# Side-chain edits in a minibinder against a helicase and RNase D protein

The target is a protein containing helicase and RNase D, from Candidatus Magnetomorum sp. HK-1. The sequence used may represent a single domain.

Target sequence: MSIQYKFFWISPDNSHHMETELNQFLNSIQVISVDRKFVTNGSKSQFCIIIEYMSKQSPEKQSNTAKRIDYREVLSPEDFSLYATIRDWRKETAKKNGLQLYSILNNEQMANIAQNKITTKEGLQTVDGFGKTRMENYGDDIIKIVKKAIGSKKEQLRLTG

The binder is a 70-residue minibinder that meets the target with two helices.

Starting binder sequence: SEREIRRVEREGRRARKVDADLDADTQEILKNMKPGSKADQRRLAELNRAAVETFDVLSALEAEYARLMQ

This is the structural model for those sequences.
């Protein structure tokens, strides 16, 4: 049994179109719950429709048992802060290069890097799925991010200590 | 207010669950991707668009949470 979520974003500019897509989606799945939240980001406001649902019978969902983790619930506040910084970098890098977010780093890789404070290429090689291509494209950037976070923490500790 | 904080925390958990699912679904497609498959490319694009939207939701919720805790 697999529970899934779908987000629909509704604004005055797209409400007619999104109503059709929302209703078509609702007809294609078994709805568990529907929630709606008003979200403001600067001058931009939208309604987010959050649909908790069960997919129609599909073979792919039952194969995934281990890697759907909410890392906010697993990582310490410090480790999650570094995780989120890497996540922000991932979004910027994906935008710059026209790439898939998760093809740069998946969530497990980001959590591993943040939790272990990986600052060397040798350390990055121990991260599952982080191979030669990712090392060449992103290794230096990731190491810089982690080193900066660690350096800032050491500087902060000296100033307060 | 405490009700708003609990709501933001609950919505954050839901959004992070969606992000986790999108990540897993994307990794499955990338692992099994057929070269030149338009269906796989379209599905990846849809998953990526949802992931960006989910991140924007998380960013907005985290900002709202910070304001509520101040």
């Amino acid at each position: 049994m697999s529970i899934q979520y779908k987000f629909f974003w509704i604004s005055p500019d797209n409400s007619h179109h999104m109503e059709t897509e929302l209703n078509q989606f609702l007809n294609s799945i078994q709805v568990i719950s529907v929630d709606r939240k008003f979200v403001t980001n600067g001058s931009k406001s939208q309604f987010c429709i959050i649909i908790e649902y069960m997919s129609k019978q599909s073979p792919e969902k039952q194969s995934n048992t281990a890697k759907r983790i909410d890392y906010r619930e697993v990582l310490s506040p410090e480790d999650f802060s570094l995780y989120a910084t890497i996540r922000d970098w991932r979004k910027e890098t994906a935008k710059k290069n026209g790439l898939q977010l998760y093809s740069i780093l998946n969530n497990e890789q980001m959590a591993n890097i943040a939790q272990n404070k990986i600052t060397t290429k040798e350390g990055l090689q121990t991260v599952d799925g982080f191979g030669k291509t990712r090392m060449e494209n992103y290794g230096d950037d990731i190491i810089k991010i982690v080193k900066k976070a660690i350096g800032s923490k050491k500087e902060q500790l000296r100033l307060t200590g | 207010s405490e009700r708003e904080i609990r709501r933001v925390e609950r919505e954050g958990r839901r959004a992070r669950k969606v992000d986790a699912d999108l990540d897993a679904d994307t990794q499955e497609i990338l692992k099994n991707m057929k070269p030149g498959s338009k269906a796989d490319q379209r599905r990846l694009a849809e998953l990526n668009r949802a992931a960006v939207e989910t991140f924007d939701v998380l960013s907005a919720l985290e900002a709202e949470y910070a304001r509520l805790m101040q």

The site combines charged helical surface, including target R87, D88 and K91, with a loop around R68 and the stretch from Q100 to N107. Initially, binder helix 1 lies along target R68, D70, Y102 and N107, while helix 2 faces target Q100, L101, R87 and K91.

All structures and effects described here come from computation, not experiment. Each step edits the binder and is compared with the baseline, the best design up to that point.

## Early helix 1 and the Q100–L101 patch

Step 1 makes G12→S in helix 1, and predicted binding improves. Neither residue keeps a stable contact with the target, but the binder settles differently. Binder A20 now rests against target I69, and binder Q27 hydrogen-bonds to target N106. Target Y102 gains binder L30 as a neighbour while losing its contacts with binder D19 and L22. Serine is less flexible than glycine and may steady the helix, which would make the benefit indirect. S12 enters the baseline.

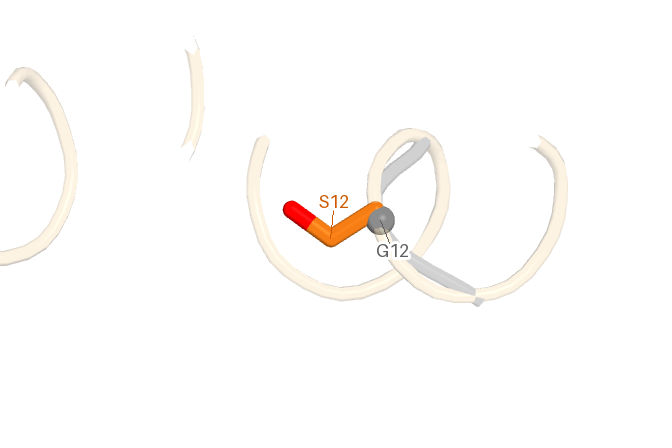
G12→S with the old binder overlaid on the new pose, in the close-up colours of gray for the old side chain, orange for the new and blue for target residues, none of which is near enough to appear here. Each close-up shows one of several predicted models, with close polar atoms joined by dashes; the text goes by what most predictions agree on, which may be fewer bonds.

Step 2 makes V52→I in helix 2, and the model suggests that affinity stays where it was. Both side chains lie against target L101. Either branched hydrophobic residue appears to suit this leucine, and the extra carbon finds no new partner. V52 stays.

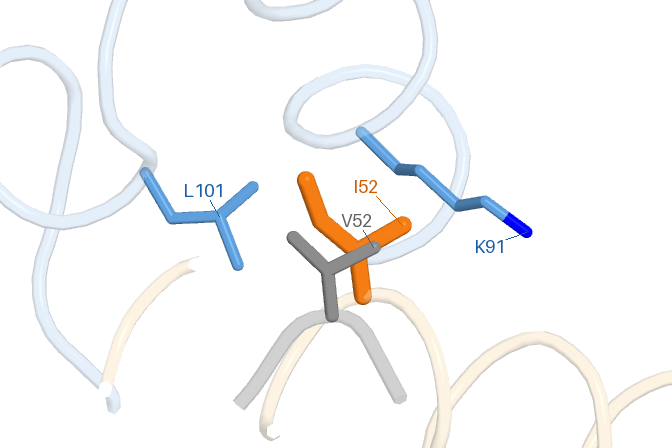
V52→I, shown with target K91 and L101.

Step 3 combines N48→D and M69→Q, both in helix 2, and computed binding rises. Like the asparagine before it, binder D48 sits against target Q100 and hydrogen-bonds to the backbone of target L101. Binder position 69 has no lasting target contact in either form. The pose changes, but the contacts do not explain the gain, and neither edit can be credited alone. Both are carried forward.

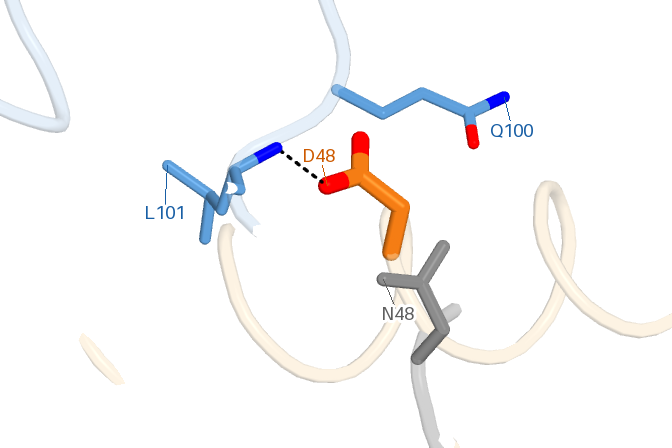
N48→D, shown with target Q100 and L101.

Step 4 tests D48→A, whose predicted binding is far weaker than that of the baseline. The model can no longer place the binder on the target with confidence. Alanine has no polar side chain to bond with the target L101 backbone and less bulk to set against target Q100, so the aspartate probably acts as an anchor. D48 is retained.

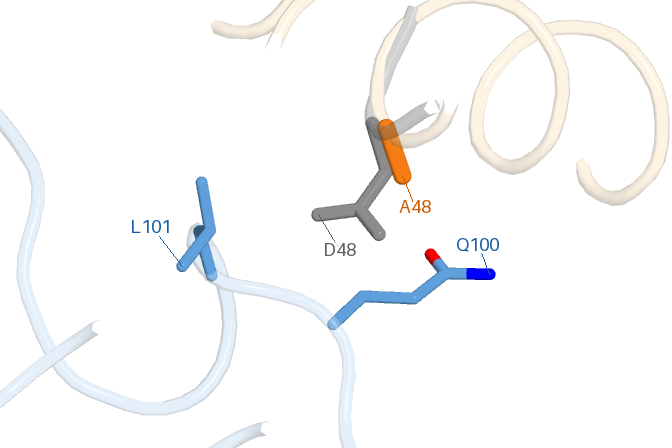
D48→A, with the variant overlaid on the earlier pose beside target Q100 and L101.

Step 5 makes A45→H in helix 2, and predicted binding is unchanged. Alanine only grazes target Q100, and histidine does no more, although the binder repositions. The larger polar ring finds no useful partner at this edge of the interface. A45 stays.

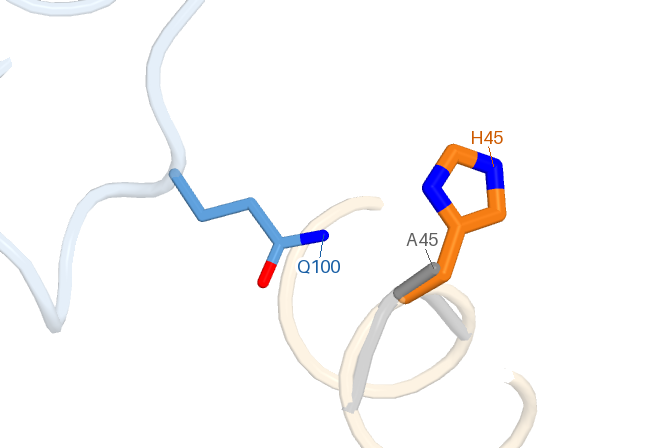
A45→H beside target Q100, with the old binder overlaid on the new pose.

## Around target R87 and K91

Step 6 makes F55→S in helix 2, and the model suggests higher affinity than before. In the baseline, the phenylalanine lies against target R87, R90 and L101, whereas serine only brushes target R87 and K91. As the binder moves, its L58 meets target R87 and its S59 hydrogen-bonds to target D88. Binder R16 gains contact with target F80 and gives up its salt bridge to target E73. Removing the bulky ring plausibly lets neighbouring residues fit this charged surface better. S55 joins the baseline.

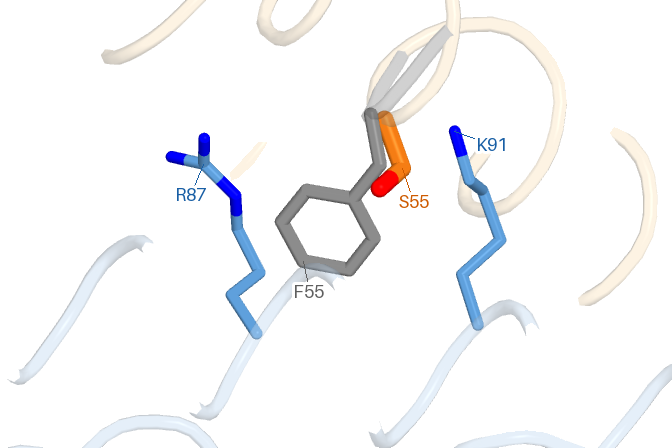
F55→S beside target R87 and K91, with the old binder overlaid on the new pose.

Step 7 makes A51→S in helix 2, and computed binding stays level. Both small residues make only marginal contact with target L101. The added hydroxyl forms no hydrogen bond to the target, which is consistent with the neutral result. A51 is kept.

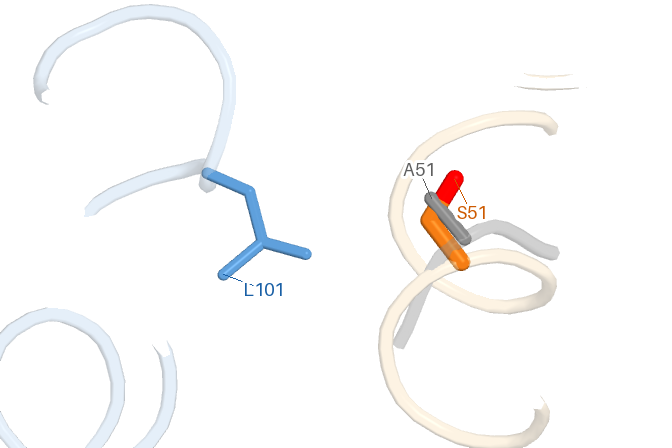
A51→S, shown with target L101.

Step 8 pairs E28→L in helix 1 with D56→L in helix 2, and predicted binding is on par with the baseline. Binder position 28 loses its faint contact with target E60 and N64. Binder position 56 trades a salt bridge with target K91 for nonpolar contact with the same lysine, and binder A20 picks up target I69. The lysine's hydrocarbon stem may offer leucine some compensation, though the paired edits could also mask each other. Neither is adopted.

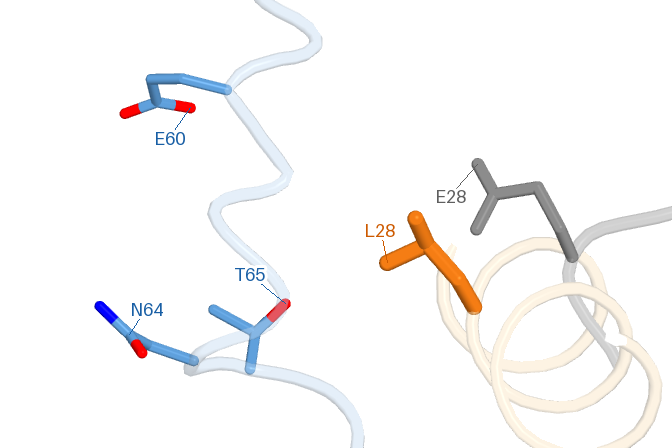
E28→L, shown with target E60, N64 and T65.

Step 9 makes E62→I in helix 2, with no change in predicted binding. The glutamate forms a salt bridge with target R87 but also lies near the like-charged target D88. Isoleucine removes both interactions and only skims target A84 and R87, while the pose adjusts and binder A20 reaches target I69. The lost attraction and the relieved repulsion may roughly cancel. E62 stays.

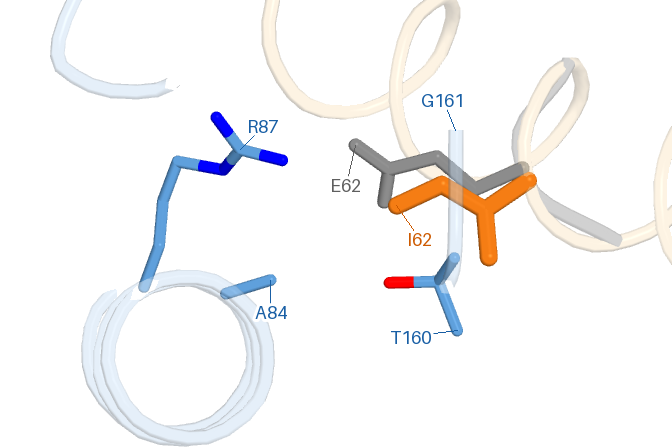
E62→I near target A84 and R87, with the old binder overlaid on the new pose.

Step 10 makes L58→W in helix 2, and the model suggests lower affinity. Leucine rests against target R87, and tryptophan reaches target F80 as well. However, the binder is displaced, and its S59 loses a hydrogen bond to target K91. The large ring probably disturbs the fit of helix 2 by more than its added contact repays. L58 is retained.

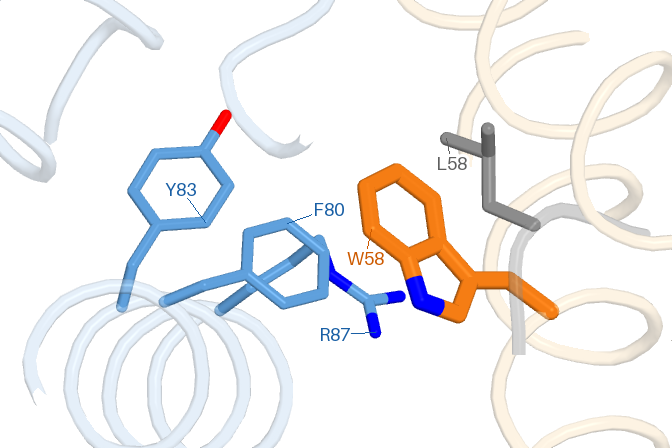
L58→W, shown with target F80, Y83 and R87.

## The R68 loop and the Q100–N107 stretch

Step 11 makes D25→E in helix 1, and computed binding holds level. The aspartate forms a salt bridge with target R68, but the longer glutamate has no persistent partner despite carrying the same charge. Binder A24 also loses contact with target K67. These interactions seem to contribute little, perhaps because binder D21 also pairs with target R68 in the baseline. D25 stays.

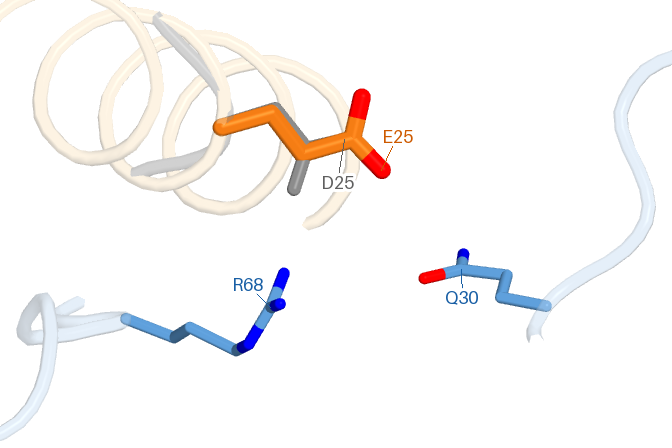
D25→E near target Q30 and R68, with the old binder overlaid on the new pose.

Step 12 tests the reversion D48→N in helix 2, whose predicted binding matches the baseline. Asparagine preserves the contact with target Q100 and the hydrogen bond to the target L101 backbone. In the altered pose, binder D56 gains a salt bridge with target K95, and binder A24 leaves target K67. Read with step 4, this suggests that position 48 needs hydrogen-bonding ability and a suitable size more than a negative charge. It also casts doubt on N48→D as the source of the gain in step 3. D48 remains.

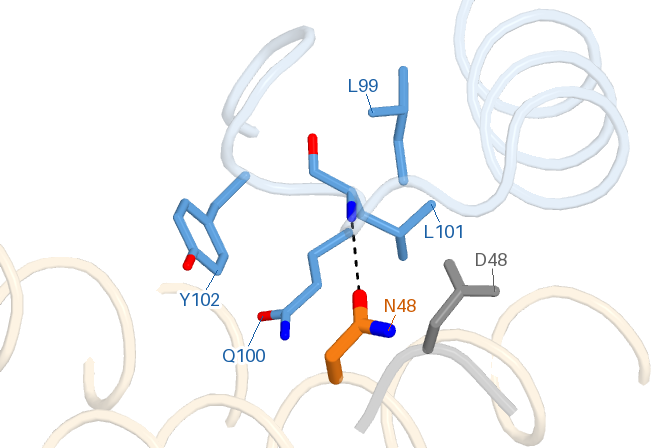
D48→N, shown with target L99, Q100, L101 and Y102.

Step 13 makes D25→T in helix 1, and predicted binding is unchanged. The salt bridge to target R68 gives way to glancing contact with target Y5 and R68, and binder A20 meets target I69 as the binder moves. Together with step 11, this implies that the bridge from position 25 is dispensable. The edit is not carried forward.

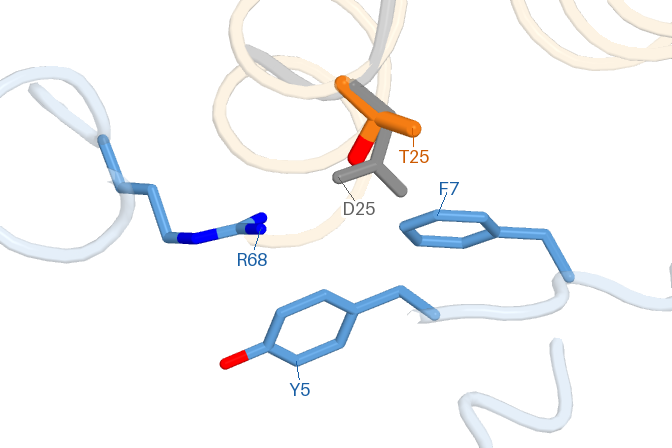
D25→T near target Y5, F7 and R68, with the old binder overlaid on the new pose.

Step 14 makes E28→M in helix 1, and the model leaves affinity about where it was. The glutamate only grazes target E60 and N64, while the flexible methionine settles against target T65. The pose changes, with binder A20 gaining target I69 and binder A24 losing target K67. This exchange of peripheral contacts appears to bring no net benefit. E28 is kept.

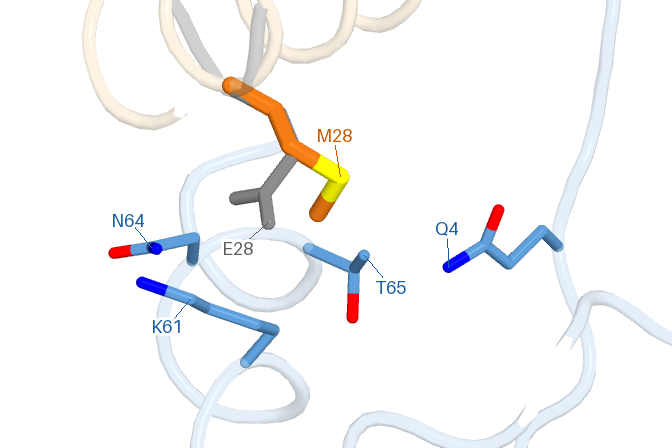
E28→M near target K61, N64 and T65, with the old binder overlaid on the new pose.

Step 15 combines D19→E and A20→E in helix 1, and computed binding drops. Binder E19 keeps the hydrogen bond to target N107 and adds a salt bridge with target R90. Binder E20 leaves the alanine's partner, target R68, to lie against target I69 and Y71 and hydrogen-bond to target Y83 and N107. The binder moves, and its A24 loses target K67.

The richer contacts do not account for the decline. Confining adjacent carboxylates in the interface may cost more in lost hydration than the new bonds return, but neither edit is tested alone. D19 and A20 are retained.

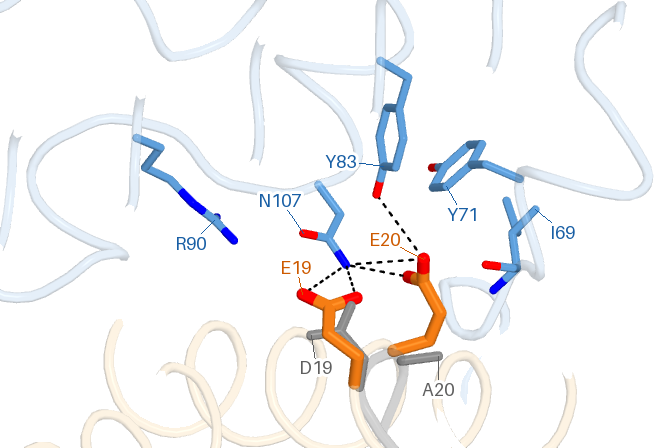
D19→E and A20→E among target I69, Y71, Y83, R90 and N107, with the old binder overlaid on the new pose.

Step 16 tests K31→A in helix 1, whose predicted binding is comparable to the baseline's. Neither residue engages the target consistently, so removing the long, positive side chain apparently costs the interface nothing. K31 stays.

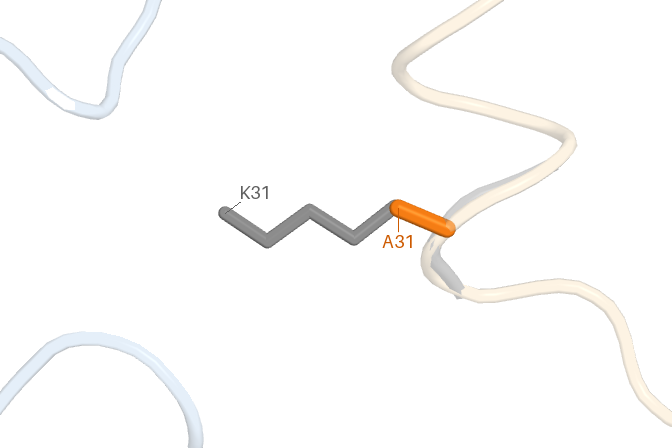
K31→A with the old binder overlaid on the new pose and no target residue near enough to appear.

Step 17 makes D21→F in helix 1, and predicted binding is unchanged. Binder D21 holds target R68 through a salt bridge and a backbone hydrogen bond. In a shifted pose, phenylalanine replaces these by lying against the same arginine. Aromatic rings can associate favorably with arginine, which may offset the lost polar bonds. D21 is kept.

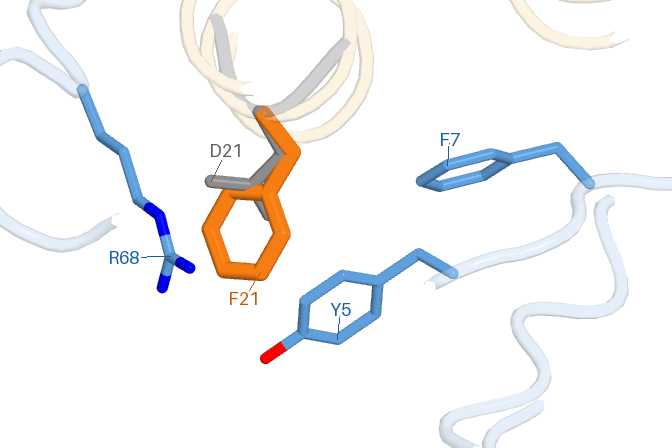
D21→F near target Y5, F7 and R68, with the old binder overlaid on the new pose.

## The resulting interface

The best design is the baseline established in step 6, carrying G12→S, N48→D, F55→S and M69→Q. Its predicted binding is far stronger than that of the starting design, and its interface is modelled with confidence.

Final binder sequence: SEREIRRVERESRRARKVDADLDADTQEILKNMKPGSKADQRRLAELDRAAVETSDVLSALEAEYARLQQ

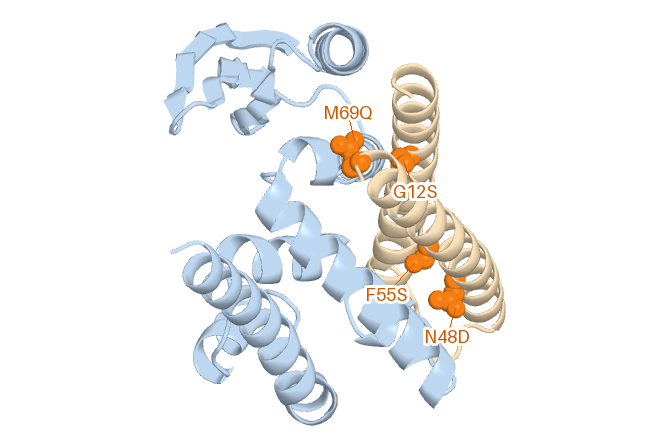
The final complex, with the target in pale blue, the binder in pale orange and the side chains that differ from the start as orange spheres.

On helix 2, the predictions favor aspartate or asparagine at binder position 48, set against target Q100 and bonded to the L101 backbone. Valine or isoleucine at binder position 52 suits target L101. Along the target's charged helix, they favor a small serine at binder position 55 and leucine at 58 against target R87, with binder S59 hydrogen-bonding to target D88 and K91.

On helix 1, serine is favored over glycine at position 12, away from direct contact. Binder R16 pairs with target D70 and lies against target R72 and F80. Binder D19, D23 and Q27 supply hydrogen bonds around target N106 and N107, while binder T26 and L30, together with L44 of helix 2, cover target Y102. Apart from D19, these contacting residues are never edited, so their importance is inferred from the structure alone.

The salt bridges from binder positions 21, 25, 56 and 62 can each be lost with little predicted change in the variants tested. The predictions argue against alanine at binder position 48, phenylalanine at 55, tryptophan at 58, and glutamates at 19 and 20 together. Overall, they favor a compact polar anchor at the target L101 backbone and modestly sized side chains facing target R87 and K91.